The target was the thiamine biosynthesis protein ThiS from a Thermoprotei archaeon.

Target sequence: MPSLKVIHSYEIPPRIEVVEVKKGETLAEALYKMNIKYDAVIVAHEKEIVSDPKSFRIEKDTIIEILEILDGG

Starting nanobody, numbered sequentially along the chain: QVQLQESGGGLVQAGGSLRLSCAAAGRTSSIYLMGWFRQAPGKEREFVGTMRLSSGRTYYADSVKGRFIISRDNAKNTVYLQMNSLKPEDTAVYYCAAVALIEGTGLSKLYWGQGTQVTVSS

Co-folded model of the target and the binder:
């Protein structure tokens, strides 16, 4: 099972969470299991913004940064 | 520290075009990504598009692909959003965003501009 490392870089100090995910699980699904609504965060992966976490599939060990928590706008 | 200032918003007829600008100031050498989000009344702030500054590679939300174009000046301190074939559903406050590396940490920080209103009339 691939791992997902989530870095909460907006926190001081930064907080790291690591979870096991099913291969092909979406980032949106993985975040939901961590009590994070995918549309309430801005996420980076490999120095790019993840524009649609519902379409981002986790196929291998993956590291993401949560850059900001949005409060619904 | 990074400061972002948007300009170029306004009222435009459906089918028209508008060009937004975002000027970055401060410690701009650590910025690796610049782009745009937008927020319509009663909705979540949503991704519009970004540019990786090292390469100029762009990514767009599906709702704007083929209509919006991100470009930059030679110094990579100013990015633009060319909005073509505008629709009433493009009406929103448009926010410039920049993502910079925090020196010595390897982590990133997101910076926002103040927003500029775009209104598309039918």
């Amino acid at each position: 099972m691939p791992s997902l490392k989530v870095i909460h870089s907006y926190e001081i100090p930064p907080r790291i969470e690591v979870v096991e995910v099913k291969k092909g699980e979406t980032l949106a699904e993985a975040l939901y299991k961590m009590n994070i609504k995918y549309d309430a965060v801005i996420v980076a992966h490999e120095k790019e913004i993840v524009s649609d976490p519902k379409s981002f599939r986790i196929e291998k060990d993956t590291i993401i940064e949560i850059l900001e928590i949005l409060d619904g706008g | 520290q990074v400061q972002l200032q948007e300009s170029g918003g306004g009222l435009v007829q459906a089918g028209g075009s508008l060009r937004l600008s975002c000027a970055a100031a401060g410690r701009t050498s650590s910025i690796y990504l610049m782009g745009w989000f937008r927020q319509a009344p009663g909705k979540e702030r949503e991704f519009v598009g970004t540019m990786r500054l090292s390469s100029g590679r762009t990514y767009y939300a599906d709702s704007v692909k083929g209509r919006f174009i991100i470009s930059r000046d030679n110094a990579k301190n100013t990015v633009y959003l060319q909005m073509n074939s505008l629709k009433p559903e493009d009406t929103a406050v448009y926010y410039c965003a920049a993502v910079a590396l925090i020196e010595g940490t390897g982590l990133s920080k997101l910076y926002w501009g103040q927003g500029t209103q775009v209104t598309v009339s039918s």

All structures and changes in binding described here were computed, and none was confirmed by measurement.

Relative to the starting design, V99T with S108N seemed in the prediction to strongly disfavor complex formation. In CDR3, V99 had rested against target L67, while S108 had hydrogen-bonded to target E65 through both side chain and backbone. The variant could not be placed reliably on the target. A hydroxyl beside a leucine, or an amide too long for the serine's bond, could each have been responsible.

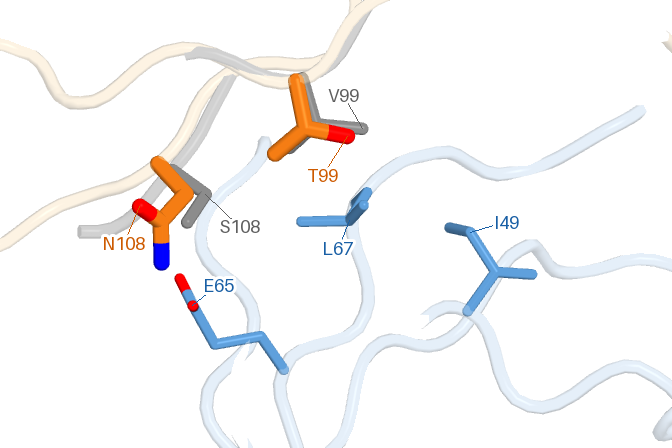
S108N and V99T near target I49, E65 and L67, overlaid on the earlier pose, with old side chains gray, new ones orange and target residues blue. Dashes in these pictures mark polar contacts in a single prediction; the description keeps to bonds found in a majority of the models.

Under T50W, predicted affinity went down sharply. This CDR2 position touched target I49 both before and after, but its neighbors suffered. Binder F47 lost target I49, Y59 lost target E48, and W112 lost its hydrogen bond to target E68. The indole was probably too bulky for the space threonine had occupied.

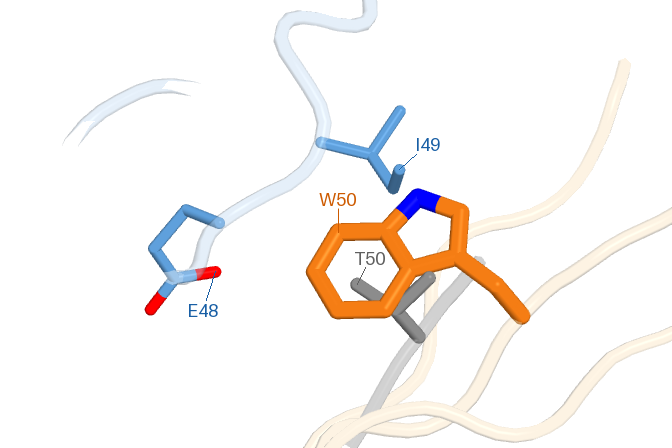
T50W with target E48 and I49.

With V99T, S108Y and L110A applied, modelled binding was greatly reduced. L110, in CDR3, had lain against target I42, L67 and E68, and alanine would cover much less of that surface. The contacts of V99 with target L67 and of S108 with target E65 were also at stake. No dependable complex emerged, and the blame could not be divided.

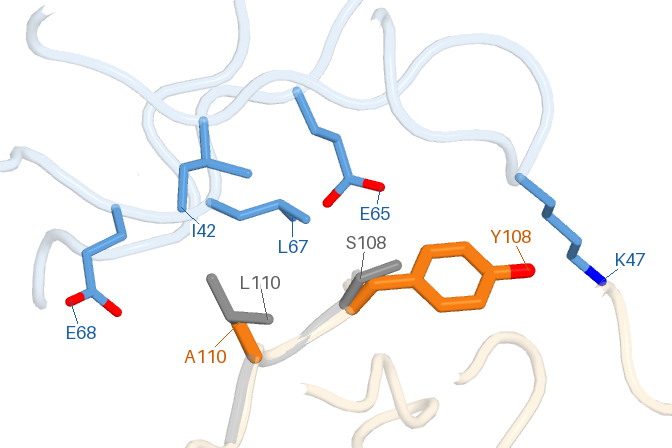
S108Y and L110A overlaid on the earlier pose, near target I42, K47, E65, L67 and E68.

L33F, T50N and S108K together were predicted to disfavor complex formation heavily. L33 in CDR1 had touched target E48 and I49, and T50 had shared I49. Lysine at 108 might in principle have paired with target E65, but the variant found no convincing binding position. Any benefit of charge evidently failed to offset the other changes in size and polarity.

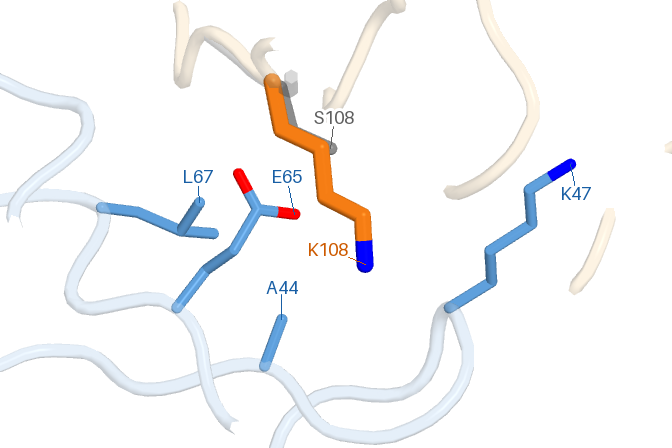
S108K overlaid on the earlier pose, near target A44, K47, E65 and L67.

Next came L110G, and the predicted call was a large reduction in binding. Glycine removed the side chain that had covered target I42, L67 and E68, and the modelled complex became uncertain. As a single mutation, it showed that this position mattered, probably through hydrophobic burial, although a more flexible backbone may have contributed.

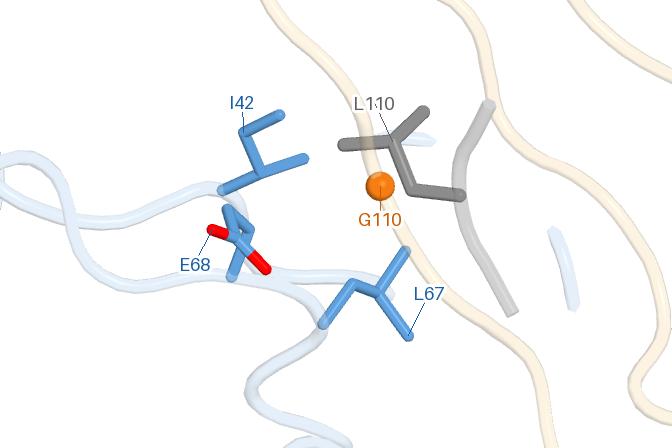
L110G with target I42, L67 and E68.

Relative to the starting design, Y59K, S108K and L110H appeared to disfavor the computed complex severely. Y59 in CDR2 had leaned on target E48. The variant also gave up the serine bonded to target E65 and put a polar ring where leucine had met target I42 and L67. Its placement was unreliable, even though both new lysines were at positions facing glutamates.

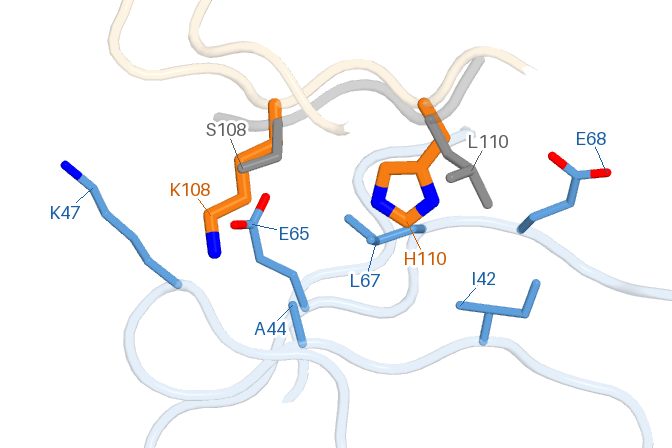
S108K and L110H overlaid on the earlier pose, near target I42, A44, K47, E65, L67 and E68.

Under Y32K, L33W and S108R, expected affinity fell steeply. Y32 in CDR1 had lain against target K47, so lysine there risked repulsion. Tryptophan might have crowded target E48 and I49, and arginine was far longer than the serine serving target E65. Without a trustworthy structure these remained guesses, and the starting design still stood.

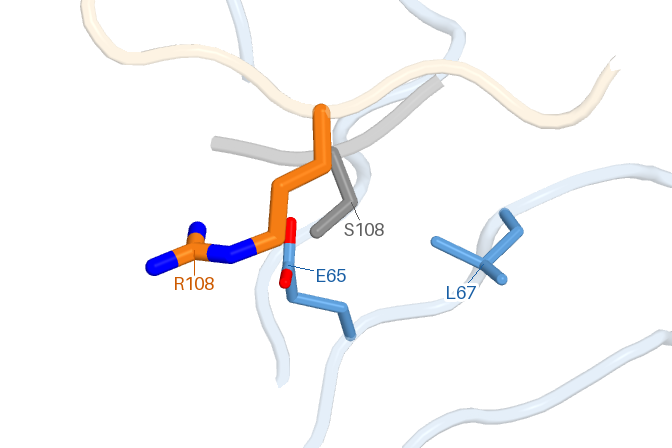
S108R overlaid on the earlier pose, near target E65 and L67.

With Y32F applied, predicted binding was enhanced. The ring still lay against target K47, and new hydrogen bonds formed around that lysine. Binder R52 reached its backbone, while the S108 side chain and G106 backbone also bonded to it. R52 stopped packing against target E48, and L101 drew away from K47. Removing the hydroxyl may have let the loops settle differently around the lysine. This variant became the best design so far.

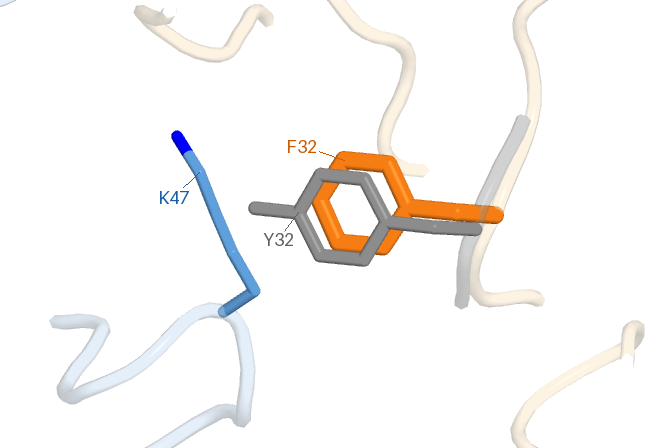
Y32F with target K47.

Y59F was predicted to leave complex formation essentially unaffected. In the best design so far, Y59 only grazed target E48, and phenylalanine did the same. The hydroxyl apparently contributed little, and the mutation was not kept.

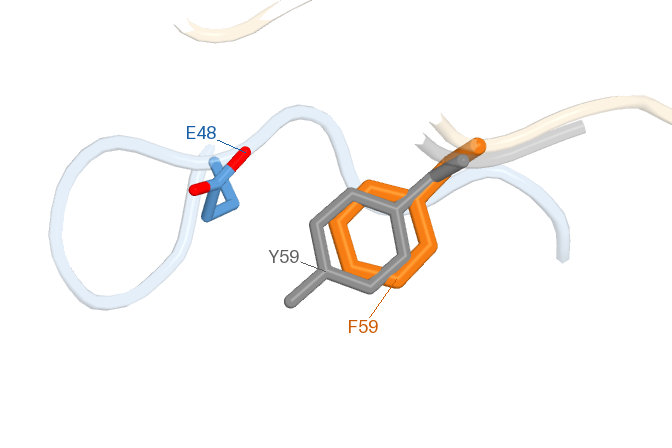
Y59F with target E48.

For F32Y with L110N, the predicted call was much weaker binding. The first mutation restored the original tyrosine beside target K47, and the second put an amide against target I42, L67 and E68. No reliable complex was obtained. Because the starting design had been modelled in complex with Y32, the polar residue at 110 was the likelier cause.

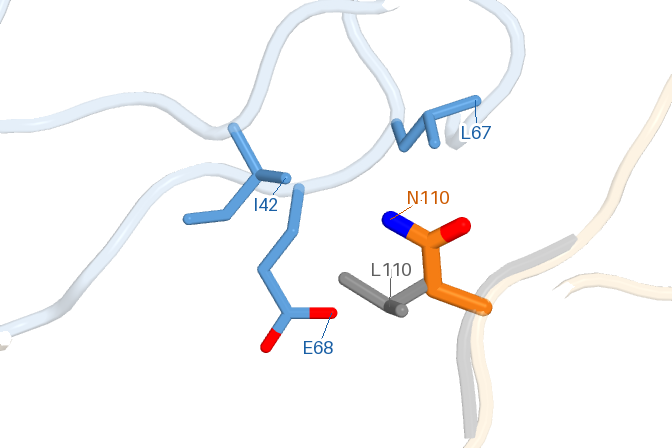
L110N overlaid on the earlier pose, near target I42, L67 and E68.

Relative to the best design so far, F32V with L33R seemed to strongly disfavor the modelled complex. F32 had covered target K47, and L33 had touched target I49. The variant had no well-defined position on the target. Valine offered less surface, and arginine brought charge to a hydrophobic contact, but the two effects were not separated.

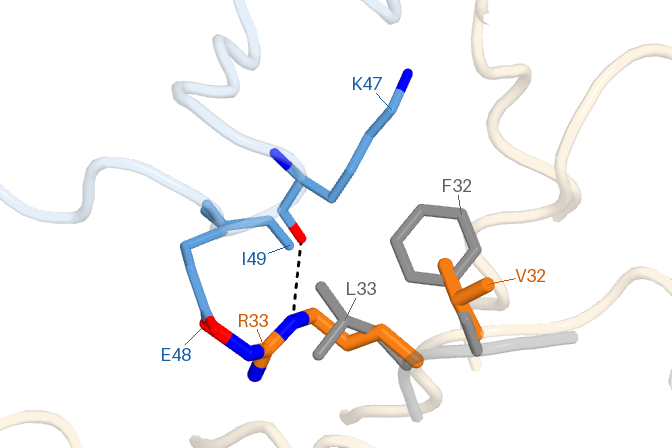
L33R and F32V with target K47, E48 and I49.

Under F32E and Y59K, predicted affinity held about steady. E32 only brushed target K47, forming no salt bridge despite the opposite charge. K59 traded a marginal contact with target E48 for a hydrogen bond to the backbone of target I49. Binder V99 also reached I49, while framework E44 came close to the like-charged target D39. Gains and losses may have cancelled, and neither mutation was carried forward.

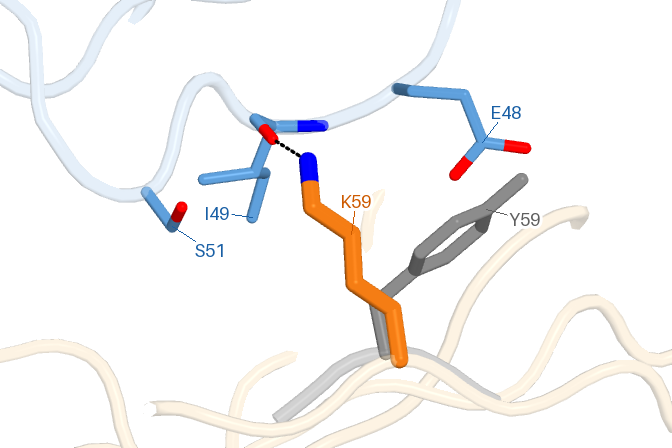
Y59K with target E48, I49 and S51.

With F32D, Y59I and L110Y applied, binding was expected to be greatly reduced. The variant gave up the ring against target K47 and altered the faint contact with target E48, and it could not be positioned with confidence. Positions 32 and 59 had tolerated other substitutions, so suspicion fell on the bulky tyrosine facing target I42, L67 and E68, though it was not tested alone.

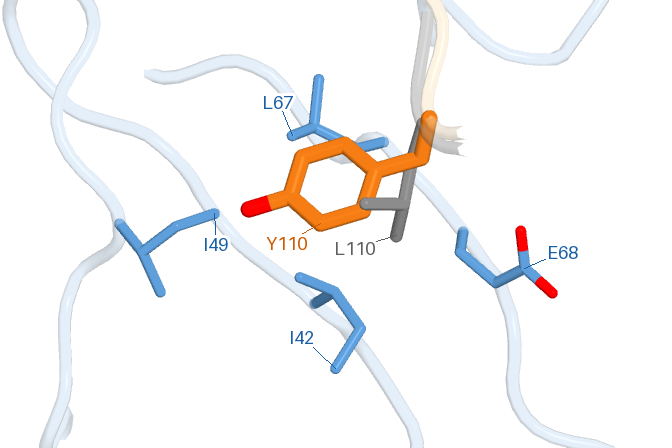
L110Y overlaid on the earlier pose, near target I42, I49, L67 and E68.

K109R likely left complex formation unaffected, according to the prediction. Neither lysine nor arginine at this CDR3 position made lasting contact with the target, and the charge stayed the same. The Y32F design remained the reference.

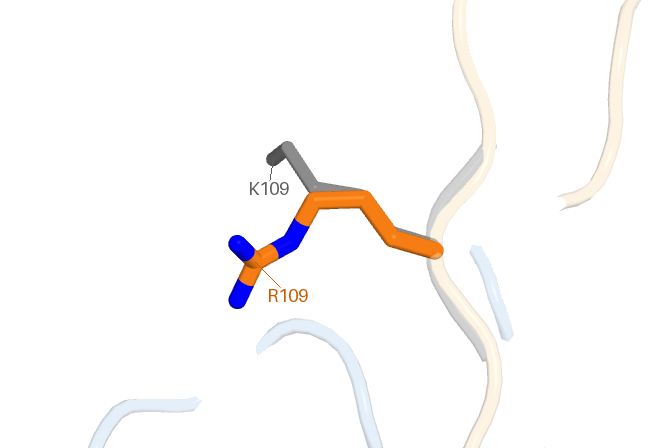
K109R, with no target residue close enough to be drawn.

K109R was then paired with L110I, and the predicted call was enhanced binding. R109 again stayed clear of the target. I110 kept the leucine's contacts with target L67 and E68 but no longer reached I42. Since K109R alone had been neutral, the gain probably came from L110I, at least alongside arginine. The contacts did not explain it, although a β-branched side chain might have steadied the loop. Both mutations were carried forward.

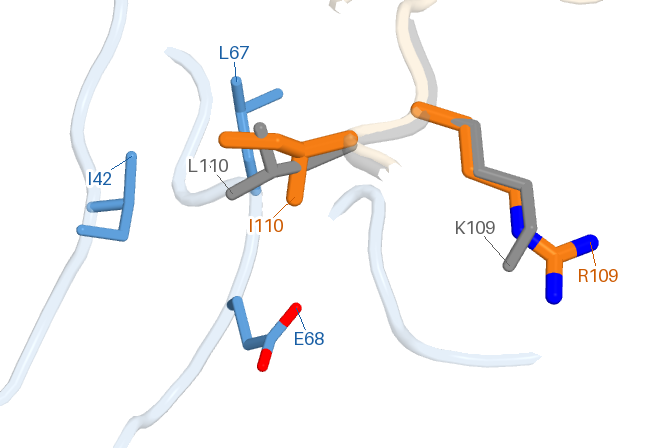
L110I and K109R with target I42, L67 and E68.

Relative to that design, V99L, L101P and L107F, all in CDR3, seemed to favor the predicted complex. L99 kept the valine's contact with target L67 and extended to I49. F107 retained target I7 and P14 and added I16. L101 had only skimmed target K47, and proline made no stable contact. Elsewhere, framework F37 gained target I49 and R109 hydrogen-bonded to the backbone of target S9, while I110 and W112 stopped packing against target E68. Broader hydrophobic coverage was a plausible explanation, but no mutation could be credited individually. All three were kept.

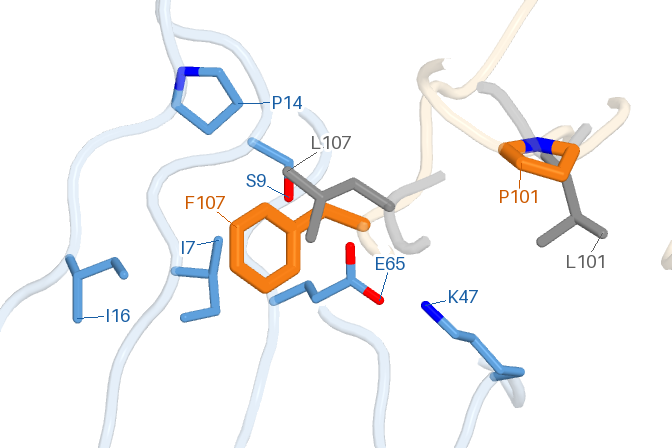
L107F and L101P with target I7, S9, P14, I16, K47 and E65.

That variant was the best overall, carrying Y32F, V99L, L101P, L107F, K109R and L110I. It was predicted to bind far better than the starting design, with a confidently modelled interface.

Final sequence: QVQLQESGGGLVQAGGSLRLSCAAAGRTSSIFLMGWFRQAPGKEREFVGTMRLSSGRTYYADSVKGRFIISRDNAKNTVYLQMNSLKPEDTAVYYCAALAPIEGTGFSRIYWGQGTQVTVSS

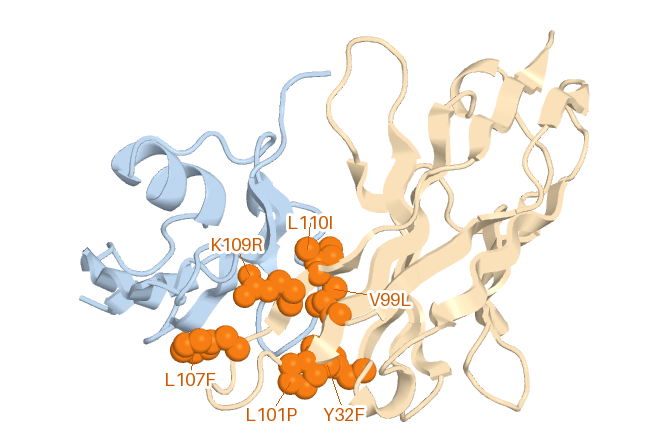
The whole final complex, with the target pale blue, the binder pale orange and side chains that differ from the start shown as orange spheres.

The predictions favored a binder that covered this target's hydrophobic side chains with well-fitted nonpolar ones. Target I42, I49 and L67 were met by CDR3 L99 and I110 together with framework F37, F47 and W112. Target I7, P14 and I16 accommodated an aromatic ring at binder position 107. Position 110 did best with a medium-sized aliphatic residue, and every variant with glycine, alanine, asparagine, histidine or tyrosine there fared much worse, though only glycine was tested alone.

Around that core, the predictions favored specific polar contacts. Binder S108 bonded to target E65 and K47, R52 paired with target E48 and reached the K47 backbone, and W112 bonded to target E68. The G106 backbone also held target K47, and R109 reached the backbone of target S9. Phenylalanine was preferred to tyrosine at binder position 32, while position 59 was comparatively forgiving.

The predictions argued against tryptophan at 50 and against stripping away the side chain at 110. Replacing S108 or L33, or making position 99 polar, also looked risky, though these changes appeared only in combinations. Placing an opposite charge near a charged target residue never produced a predicted gain in these variants.